Researcher: An isoleucine stands on one of the target's helices, its greasy side chain surrounded by charged neighbours and covered by the loops of a nanobody. The target is a Flavobacterium heptosyltransferase of glycosyltransferase family 9.

Target sequence: MLSIIGSSLDKTYPLDYMSKLIDFIAAKGDVNLLFNYMPQQNEAAKIIYDGCTEATKSKIYPTALGKNIREFIAIMDSCYLIIGNDGGAINMAKALEKPSFIVFSPWIDKKGWATFEDGINHISLHLQEFKPNLFRGKSAKIIKKETAEFYREFTPELIYPKLSTFLKTHLK

Starting nanobody: EVQLVESGGGLVQTGDSLRLSCAASGSTSSIEVMAWFRQAPGKQRELVARVYRDGRTNYADFAKVRFTISRDTAKQTVYLQMSSLRPEDTAVYYCAVWIQLDAYWGQGTQVTVSS

The predicted pose of the binder on its target:
């Protein structure tokens, strides 16, 4: 399952970069890719989909959004893993013991989340791990206002190494 | 905040070519995607073409052969080169850009193709 759109504007990995991550995932194996997003986010989801290669698009299945928590749990339970933005879907996957890979928003304090990660089954990445100097002398409030600019620095190339290891571990 | 200004619309004859331009100003460094949409009288607004930050493009089926989208990253300007224009291409053409979930739209420019 792919959580392609975050819970808010300031928690959504850039749409053009998400397309590149999805192409990377699709190239790693024979997989079915389920998009998880809200119905009102359809245009953003289409931008992500249309930004993928044709080979990748053939593997994408737009998820029928569960009408209730039981339907969502059933769809999630049929998936091997979840990758994407921080939000309700990934937190549900952790509760179901599904392998999870999270791309955090730059303004989120990862220190509060590190207690739930084992480095194998539940992994997260934060821009500050790669570019700490961008954060120097800036409050969370300032970083939240400038989230789009910080996200531009969080290129797919920074994500690919750990994502590759996660996929090798969990794709069967 | 992004502001968009379209230009290059007008009245042309069937078979003519026309180039639309859209200049983006303001907080443009974070633009992920630039696009052209069109709306004919009595019709819904429809995608014409998109260009991604890395140069990838998408076209609607009607645009694939006759239209070309391009981007000048230094000027933060998107172009739509339209060739072999038909009366069916008559519409208001809108420039749009995305930063994450936020969409920004221009005022639109009229293209009218006479038979």
């Amino acid at each position: 399952m792919l959580s392609i759109i975050g819970s808010s504007l300031d928690k959504t990995y850039p749409l053009d970069y998400m397309s590149k991550l999805i192409d990377f995932i699709a190239a790693k194996g024979d997989v079915n890719l389920l998009f998880n997003y809200m119905p009102q986010q359809n245009e953003a989801a289409k931008i992500i989909y249309d930004g993928c290669t044709e080979a990748t698009k053939s593997k994408i299945y737009p998820t029928a959004l569960g009408k209730n928590i039981r339907e969502f749990i059933a769809i999630m339970d049929s998936c091997y893993l979840i990758i994407g933005n921080d939000g309700g879907a990934i937190n549900m996957a952790k509760a179901l013991e599904k392998p999870s890979f999270i791309v955090f928003s730059p303004w989120i304090d990862k220190k509060g989340w590190a207690t739930f990660e084992d480095g194998i089954n539940h992994i997260s990445l934060h821009l500050q791990e790669f570019k700490p100097n961008l954060f120097r002398g800036k409050s969370a409030k300032i970083i939240k206002k400038e989230t789009a600019e910080f996200y531009r620095e969080f290129t797919p190339e920074l994500i690919y190494p750990k994502l590759s290891t996660f996929l090798k571990t969990h794709l069967k | 905040e992004v502001q968009l200004v379209e230009s290059g619309g007008g009245l042309v004859q069937t078979g003519d070519s026309l180039r639309l331009s859209c200049a983006a100003s303001g907080s443009t460094s974070s633009i992920e995607v630039m696009a052209w949409f069109r709306q004919a009288p009595g019709k819904q607004r429809e995608l014409v073409a998109r260009v991604y930050r890395d140069g990838r493009t998408n076209y609607a089926d009607f645009a694939k052969v006759r239209f070309t989208i391009s981007r000048d990253t230094a000027k933060q300007t998107v172009y739509l080169q339209m060739s072999s224009l038909r009366p069916e291409d008559t519409a208001v053409y809108y420039c749009a850009v995305w930063i994450q979930l936020d969409a920004y739209w221009g005022q639109g420019t009229q293209v009218t193709v006479s038979s």

Modeller: That is target I47, covered by binder V33, R50, Y52 and W98, numbering sequentially along each chain. Every structure and binding outcome here comes from computer prediction, with nothing measured.

Researcher: The first round is Y52→P/L101→V. In CDR2, Y52 lies against target I47 and G51 and hydrogen bonds to their backbone. In CDR3, L101 touches target I5, L9 and T12. What is the predicted consequence for binding?

Modeller: Decline. It is large, and the binder cannot be placed reliably. Proline lacks tyrosine's ring and hydroxyl, and valine has less reach than leucine, so either could be responsible.

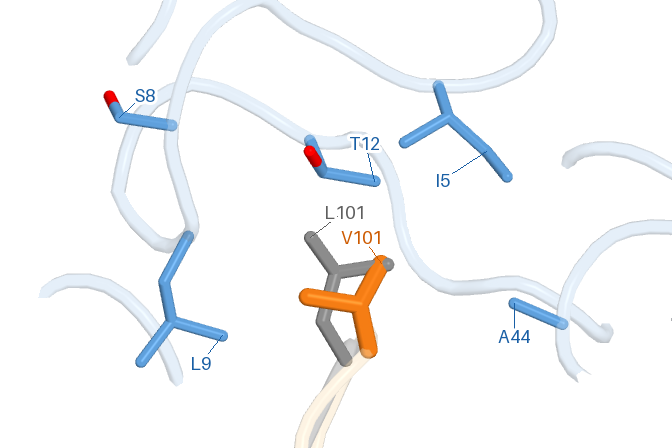
L101→V near target I5, L9 and T12, with the old side chain gray, the new one orange and target residues blue. The close-ups each come from a single predicted structure, whose polar contacts are dashed; only those that persist from model to model count as bonds in the text.

Researcher: CDR2's R56 hydrogen bonds to the backbone of target G51. How would binding shift with R56→W?

Modeller: It would likely weaken a great deal, with no trustworthy pose. A rigid indole probably cannot reproduce the reach and hydrogen bonding of arginine.

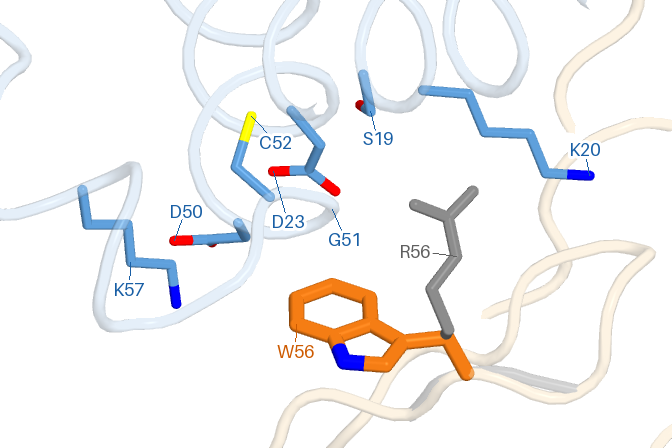
R56→W, overlaid on the parent's pose, near target D23 and G51.

Researcher: CDR2's R53 rests against target R152, positive beside positive, while R56 bonds to target G51. What's the likely effect of R53→Y/R56→S?

Modeller: Likely a large loss in binding, and the placement is uncertain. Removing a repulsion ought to help, so I suspect the short serine at 56, but the two changes aren't separated.

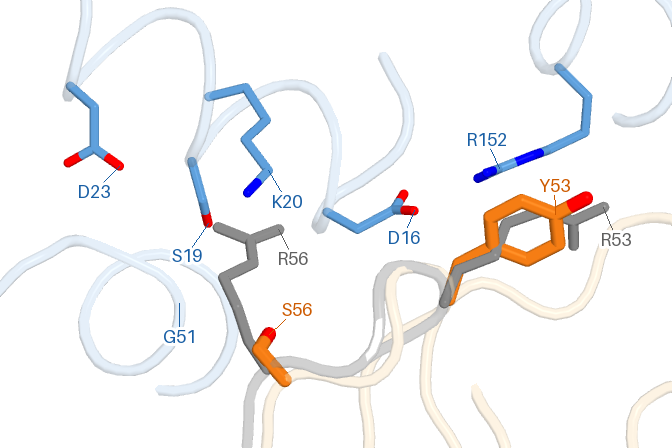
R53→Y/R56→S near target D23, G51 and R152.

Researcher: Take Y52→T/L101→P, replacing the tyrosine on target I47 and G51 and the leucine on target I5, L9 and T12. Does it still hold on as well?

Modeller: No, it is predicted to hold far less well, without a dependable pose. Threonine's hydroxyl sits much closer to the backbone than tyrosine's, and proline constrains CDR3. Either might explain it.

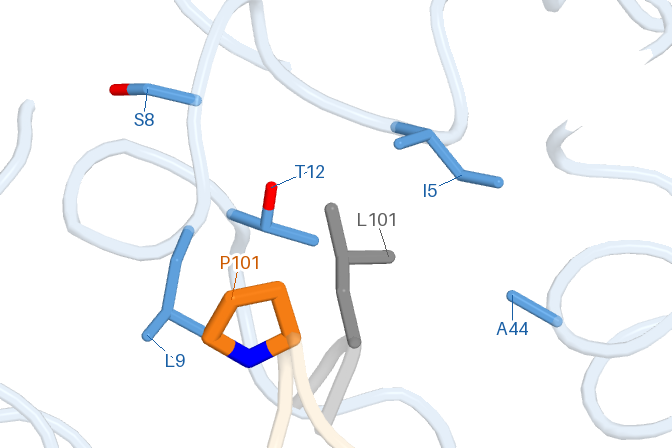
L101→P, overlaid on the parent's pose, near target I5, L9 and T12.

Researcher: Now R50→K/D54→Y, both in CDR2. R50 forms salt bridges with target E43 and D50 and leans on I47, and D54 pairs with target K20. A verdict on the prediction?

Modeller: Decline. It is steep, and no convincing complex emerges. Both changes disturb salt bridges, so this round cannot assign blame.

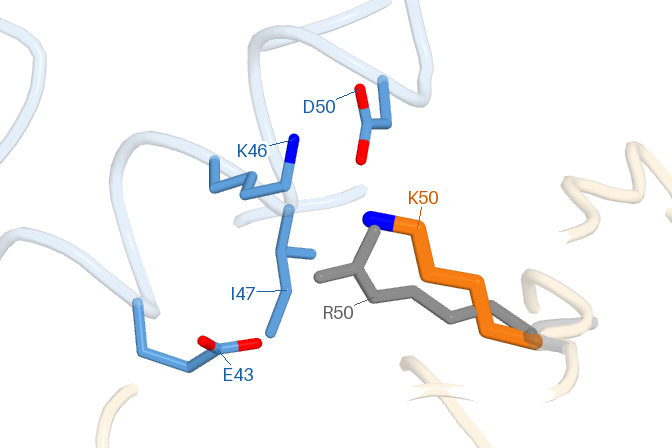
R50→K, overlaid on the parent's pose, near target E43, I47 and D50.

Researcher: CDR2's N58 touches target D50 and hydrogen bonds to its backbone. How would binding shift with N58→Y?

Modeller: It would probably strengthen. Y58 gives up the hydrogen bond but still lies against target D50, which binder Y52 now touches too. The broad ring may cover this stretch of helix better. This becomes the parent sequence.

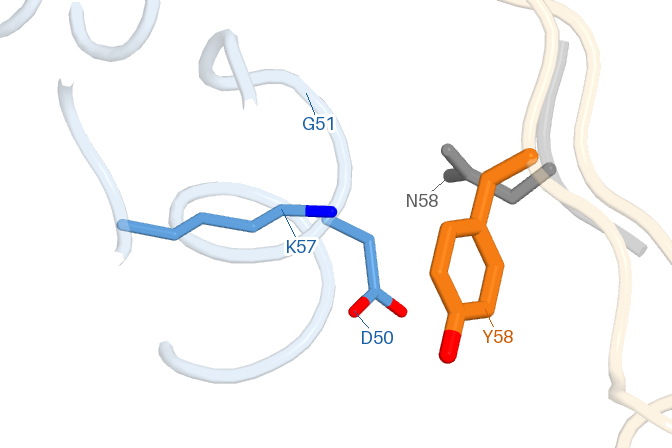
N58→Y near target D50, G51 and K57.

Researcher: What's the likely effect of R50→K alone, at the arginine bridging target E43 and D50?

Modeller: Likely a large loss in binding, with no reliable placement. Lysine keeps the charge, so shape seems to matter: arginine's flat, branched tip can engage two carboxylates more readily than a single amino group can.

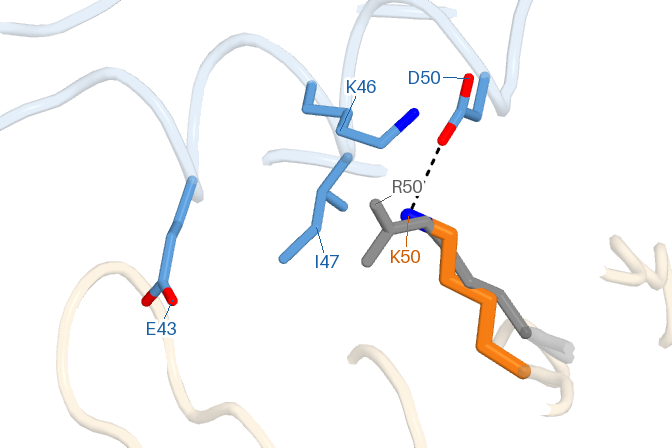
R50→K near target E43, K46, I47 and D50.

Researcher: R50→K/D54→Y returns, now alongside Y58, replacing the partners of target E43, D50 and K20. Does it hold on as well as the parent sequence?

Modeller: No, far less well in the prediction, and its position is again unresolved. The lysine is enough to do that, so we learn little about tyrosine at 54.

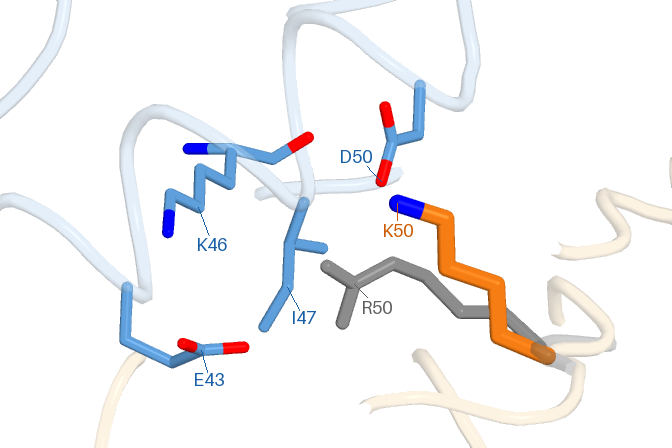
R50→K, overlaid on the parent's pose, beside target E43 and D50.

Researcher: Y52 now touches target D16, I47, D50 and G51 and keeps its backbone hydrogen bonds. Describe the predicted consequence of Y52→R.

Modeller: Decline. The drop is large and leaves no credible pose. Despite the acids nearby, this spot probably needs a rigid ring with a well-placed hydroxyl, which would fit the proline and threonine rounds too.

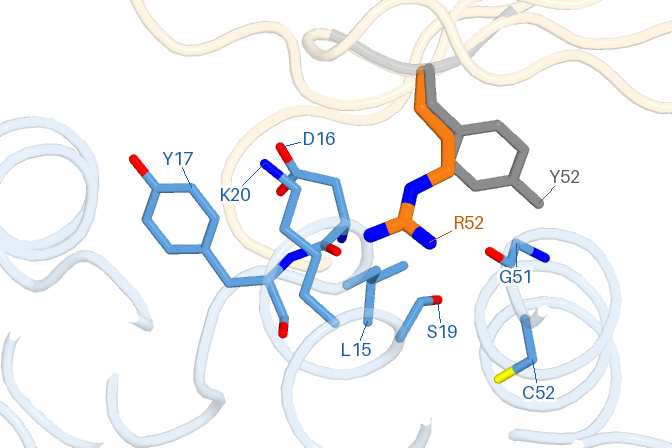
Y52→R, overlaid on the parent's pose, near target D16, K20 and G51.

Researcher: Y58 lies against target D50. How would binding shift with Y58→K?

Modeller: It would likely weaken. K58 keeps the contact and adds a salt bridge with target D50, while binder Y52 loses touch with target D16. An exposed charge pair competes with water and may be worth less than the ring's coverage. Y58 stays.

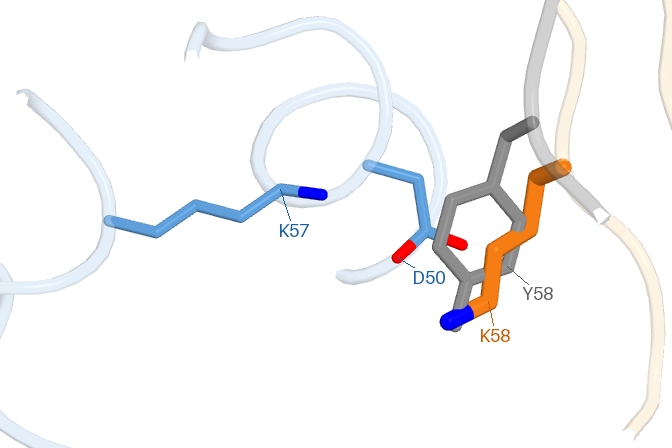
Y58→K near target D50 and K57.

Researcher: What's the likely effect of R50→K/Y58→A? Both old residues touch target D50, and R50 also reaches E43 and I47.

Modeller: Likely a heavy loss in binding, with the pose in doubt. Alanine removes the ring, but the lysine already accounts for a loss this large.

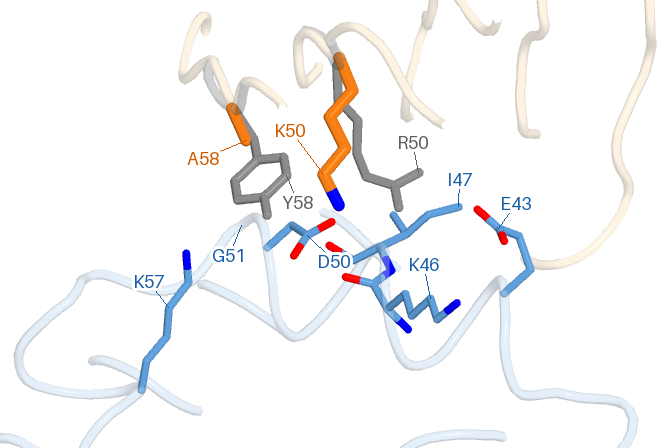
R50→K/Y58→A, overlaid on the parent's pose, near target E43, I47 and D50.

Researcher: Next is S30→A/D54→I. CDR1's S30 touches target A148, and D54 has its salt bridge with target K20. Does the variant still hold on as well?

Modeller: Yes, and it is predicted to hold even better. A30 touches target A148 and E149. I54 trades the salt bridge for contact with target D16, Y17 and K20, while binder Y52 leaves target D50. Isoleucine may suit the tyrosine ring and lysine's carbon chain, and it removes an acid near D16. Neither change is isolated, and both enter the parent sequence.

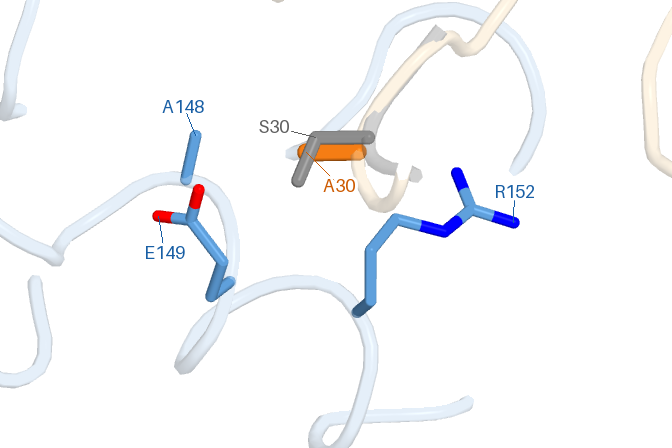
S30→A near target A148, E149 and R152.

Researcher: In this parent sequence, R56 has a salt bridge with target D23 as well as its bond to G51. A verdict on the prediction on R56→Y?

Modeller: Decline. It is severe, and the binder has no well-defined position. An uncharged tyrosine cannot form the salt bridge, which plausibly contributes.

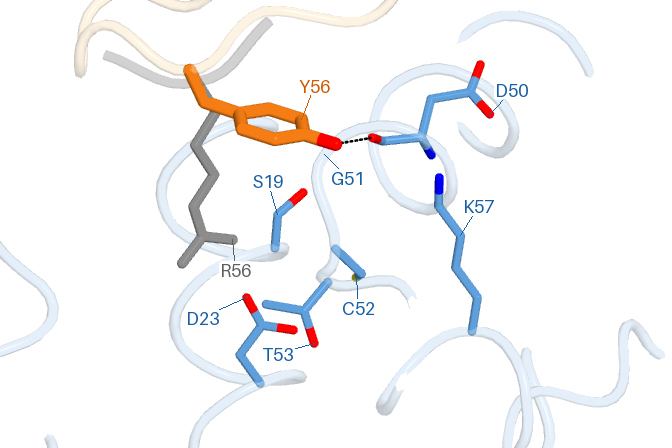
R56→Y near target D23, G51 and T53.

Researcher: R53 still faces target R152, and CDR3's D102 touches target L9. How would binding shift with R53→S/D102→T?

Modeller: It would probably strengthen. S53 only grazes target D16 and R152, and T102 just brushes L9. Binder I54 gains a backbone hydrogen bond to target D16, although W98 loses a contact with target L15, and Q100 its bond to target T12. Relief of the repulsion between arginines is a plausible reason, but the threonine may contribute. Both are carried forward.

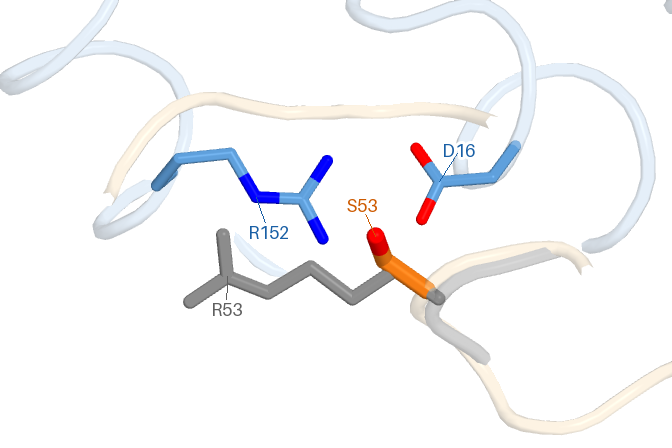
R53→S near target D16 and R152.

Researcher: What's the likely effect of R56→M, at the arginine linking target D23 and G51?

Modeller: Likely a large loss in binding, with no firm placement. Methionine is long and flexible too, which suggests that arginine's charged, hydrogen-donating tip is what counts.

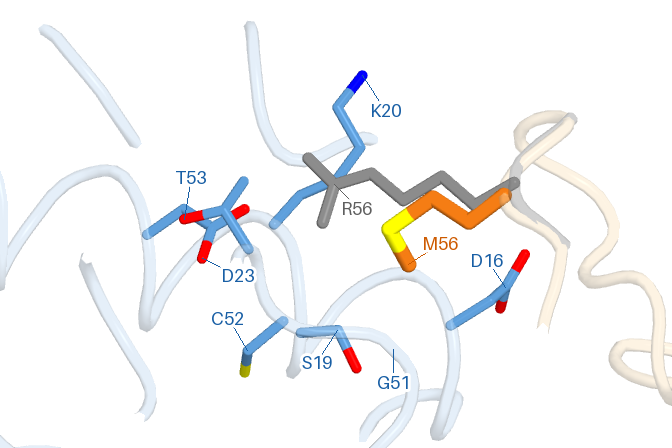
R56→M, overlaid on the parent's pose, near target D23 and G51.

Researcher: In CDR1, A30 touches target A148 and E149, and V33 rests on target I47. With A30→V/V33→N, does the binder still hold on as well?

Modeller: No, it is expected to hold much less well. V30 meets target R152 instead, and N33 hardly reaches I47. Binder E32 loses its contacts with target P14 and L15. S53 gains a hydrogen bond to target R152, and L101 a contact with target L15, evidently without compensating. Extra bulk at 30 may displace the loop, or a polar amide may suit I47 poorly.

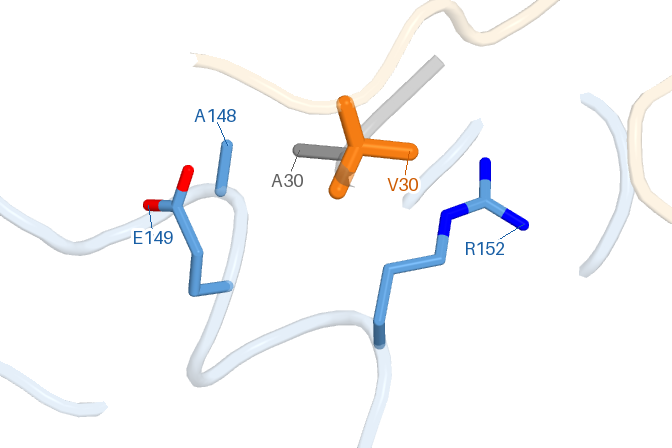
A30→V near target A148, E149 and R152.

Researcher: R56→Y comes up again, now with S53 and T102 present, and R56 still linking target D23 and G51. The predicted consequence?

Modeller: Decline. It is clear, though milder than before. Y56 lies against target G51 but makes neither the hydrogen bond nor the salt bridge, and binder I54 loses its bond to target D16. Simple contact apparently cannot replace those polar links. The contacts don't explain why this background is more tolerant.

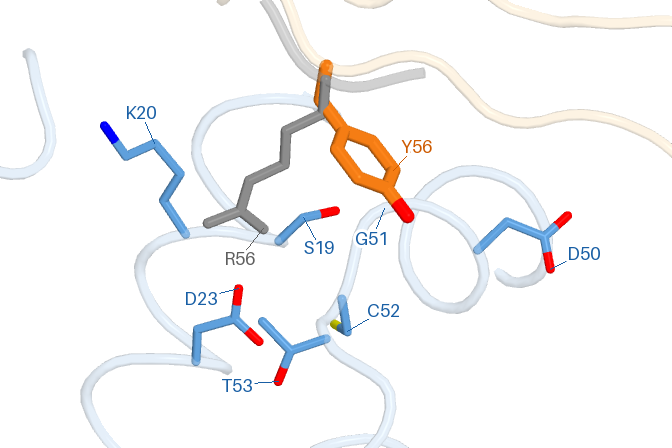
R56→Y near target K20, D23 and G51.

Researcher: Which design comes out best overall?

Modeller: The one carrying S30→A/R53→S/D54→I/N58→Y/D102→T. It is predicted to bind far better than the start, and its modelled interface is confident.

Final sequence: EVQLVESGGGLVQTGDSLRLSCAASGSTSAIEVMAWFRQAPGKQRELVARVYSIGRTYYADFAKVRFTISRDTAKQTVYLQMSSLRPEDTAVYYCAVWIQLTAYWGQGTQVTVSS

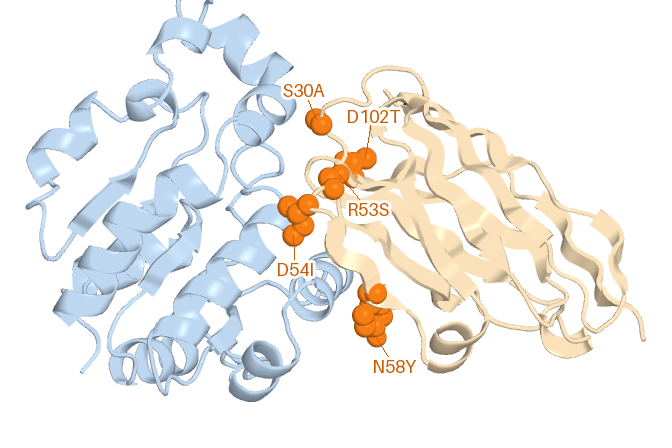
The final complex, with the target pale blue, the binder pale orange and side chains that differ from the start as orange spheres.

Researcher: So what does this target want from a binder?

Modeller: The predictions favor a CDR2 built on arginine at 50 for target E43 and D50, tyrosine at 52 for I47 and G51, and arginine at 56 for D23 and G51. At 58, they prefer tyrosine against target D50 to asparagine or lysine.

With less certainty, because these changes come in pairs, they favor a small residue at 30, a hydrophobic one at 54 for target Y17 and K20, and small neutral ones at 53 and 102. V33 on target I47 and L101 on target I5, L9 and T12 look worth keeping, though neither changes alone. Binder E32 and W98 also line the interface but are never varied.

The predictions argue against lysine at 50, losing the ring at 52, any uncharged substitute tried at 56, and probably a positive charge facing target R152. Matching charges is not enough here, as the side chain's shape appears to matter too.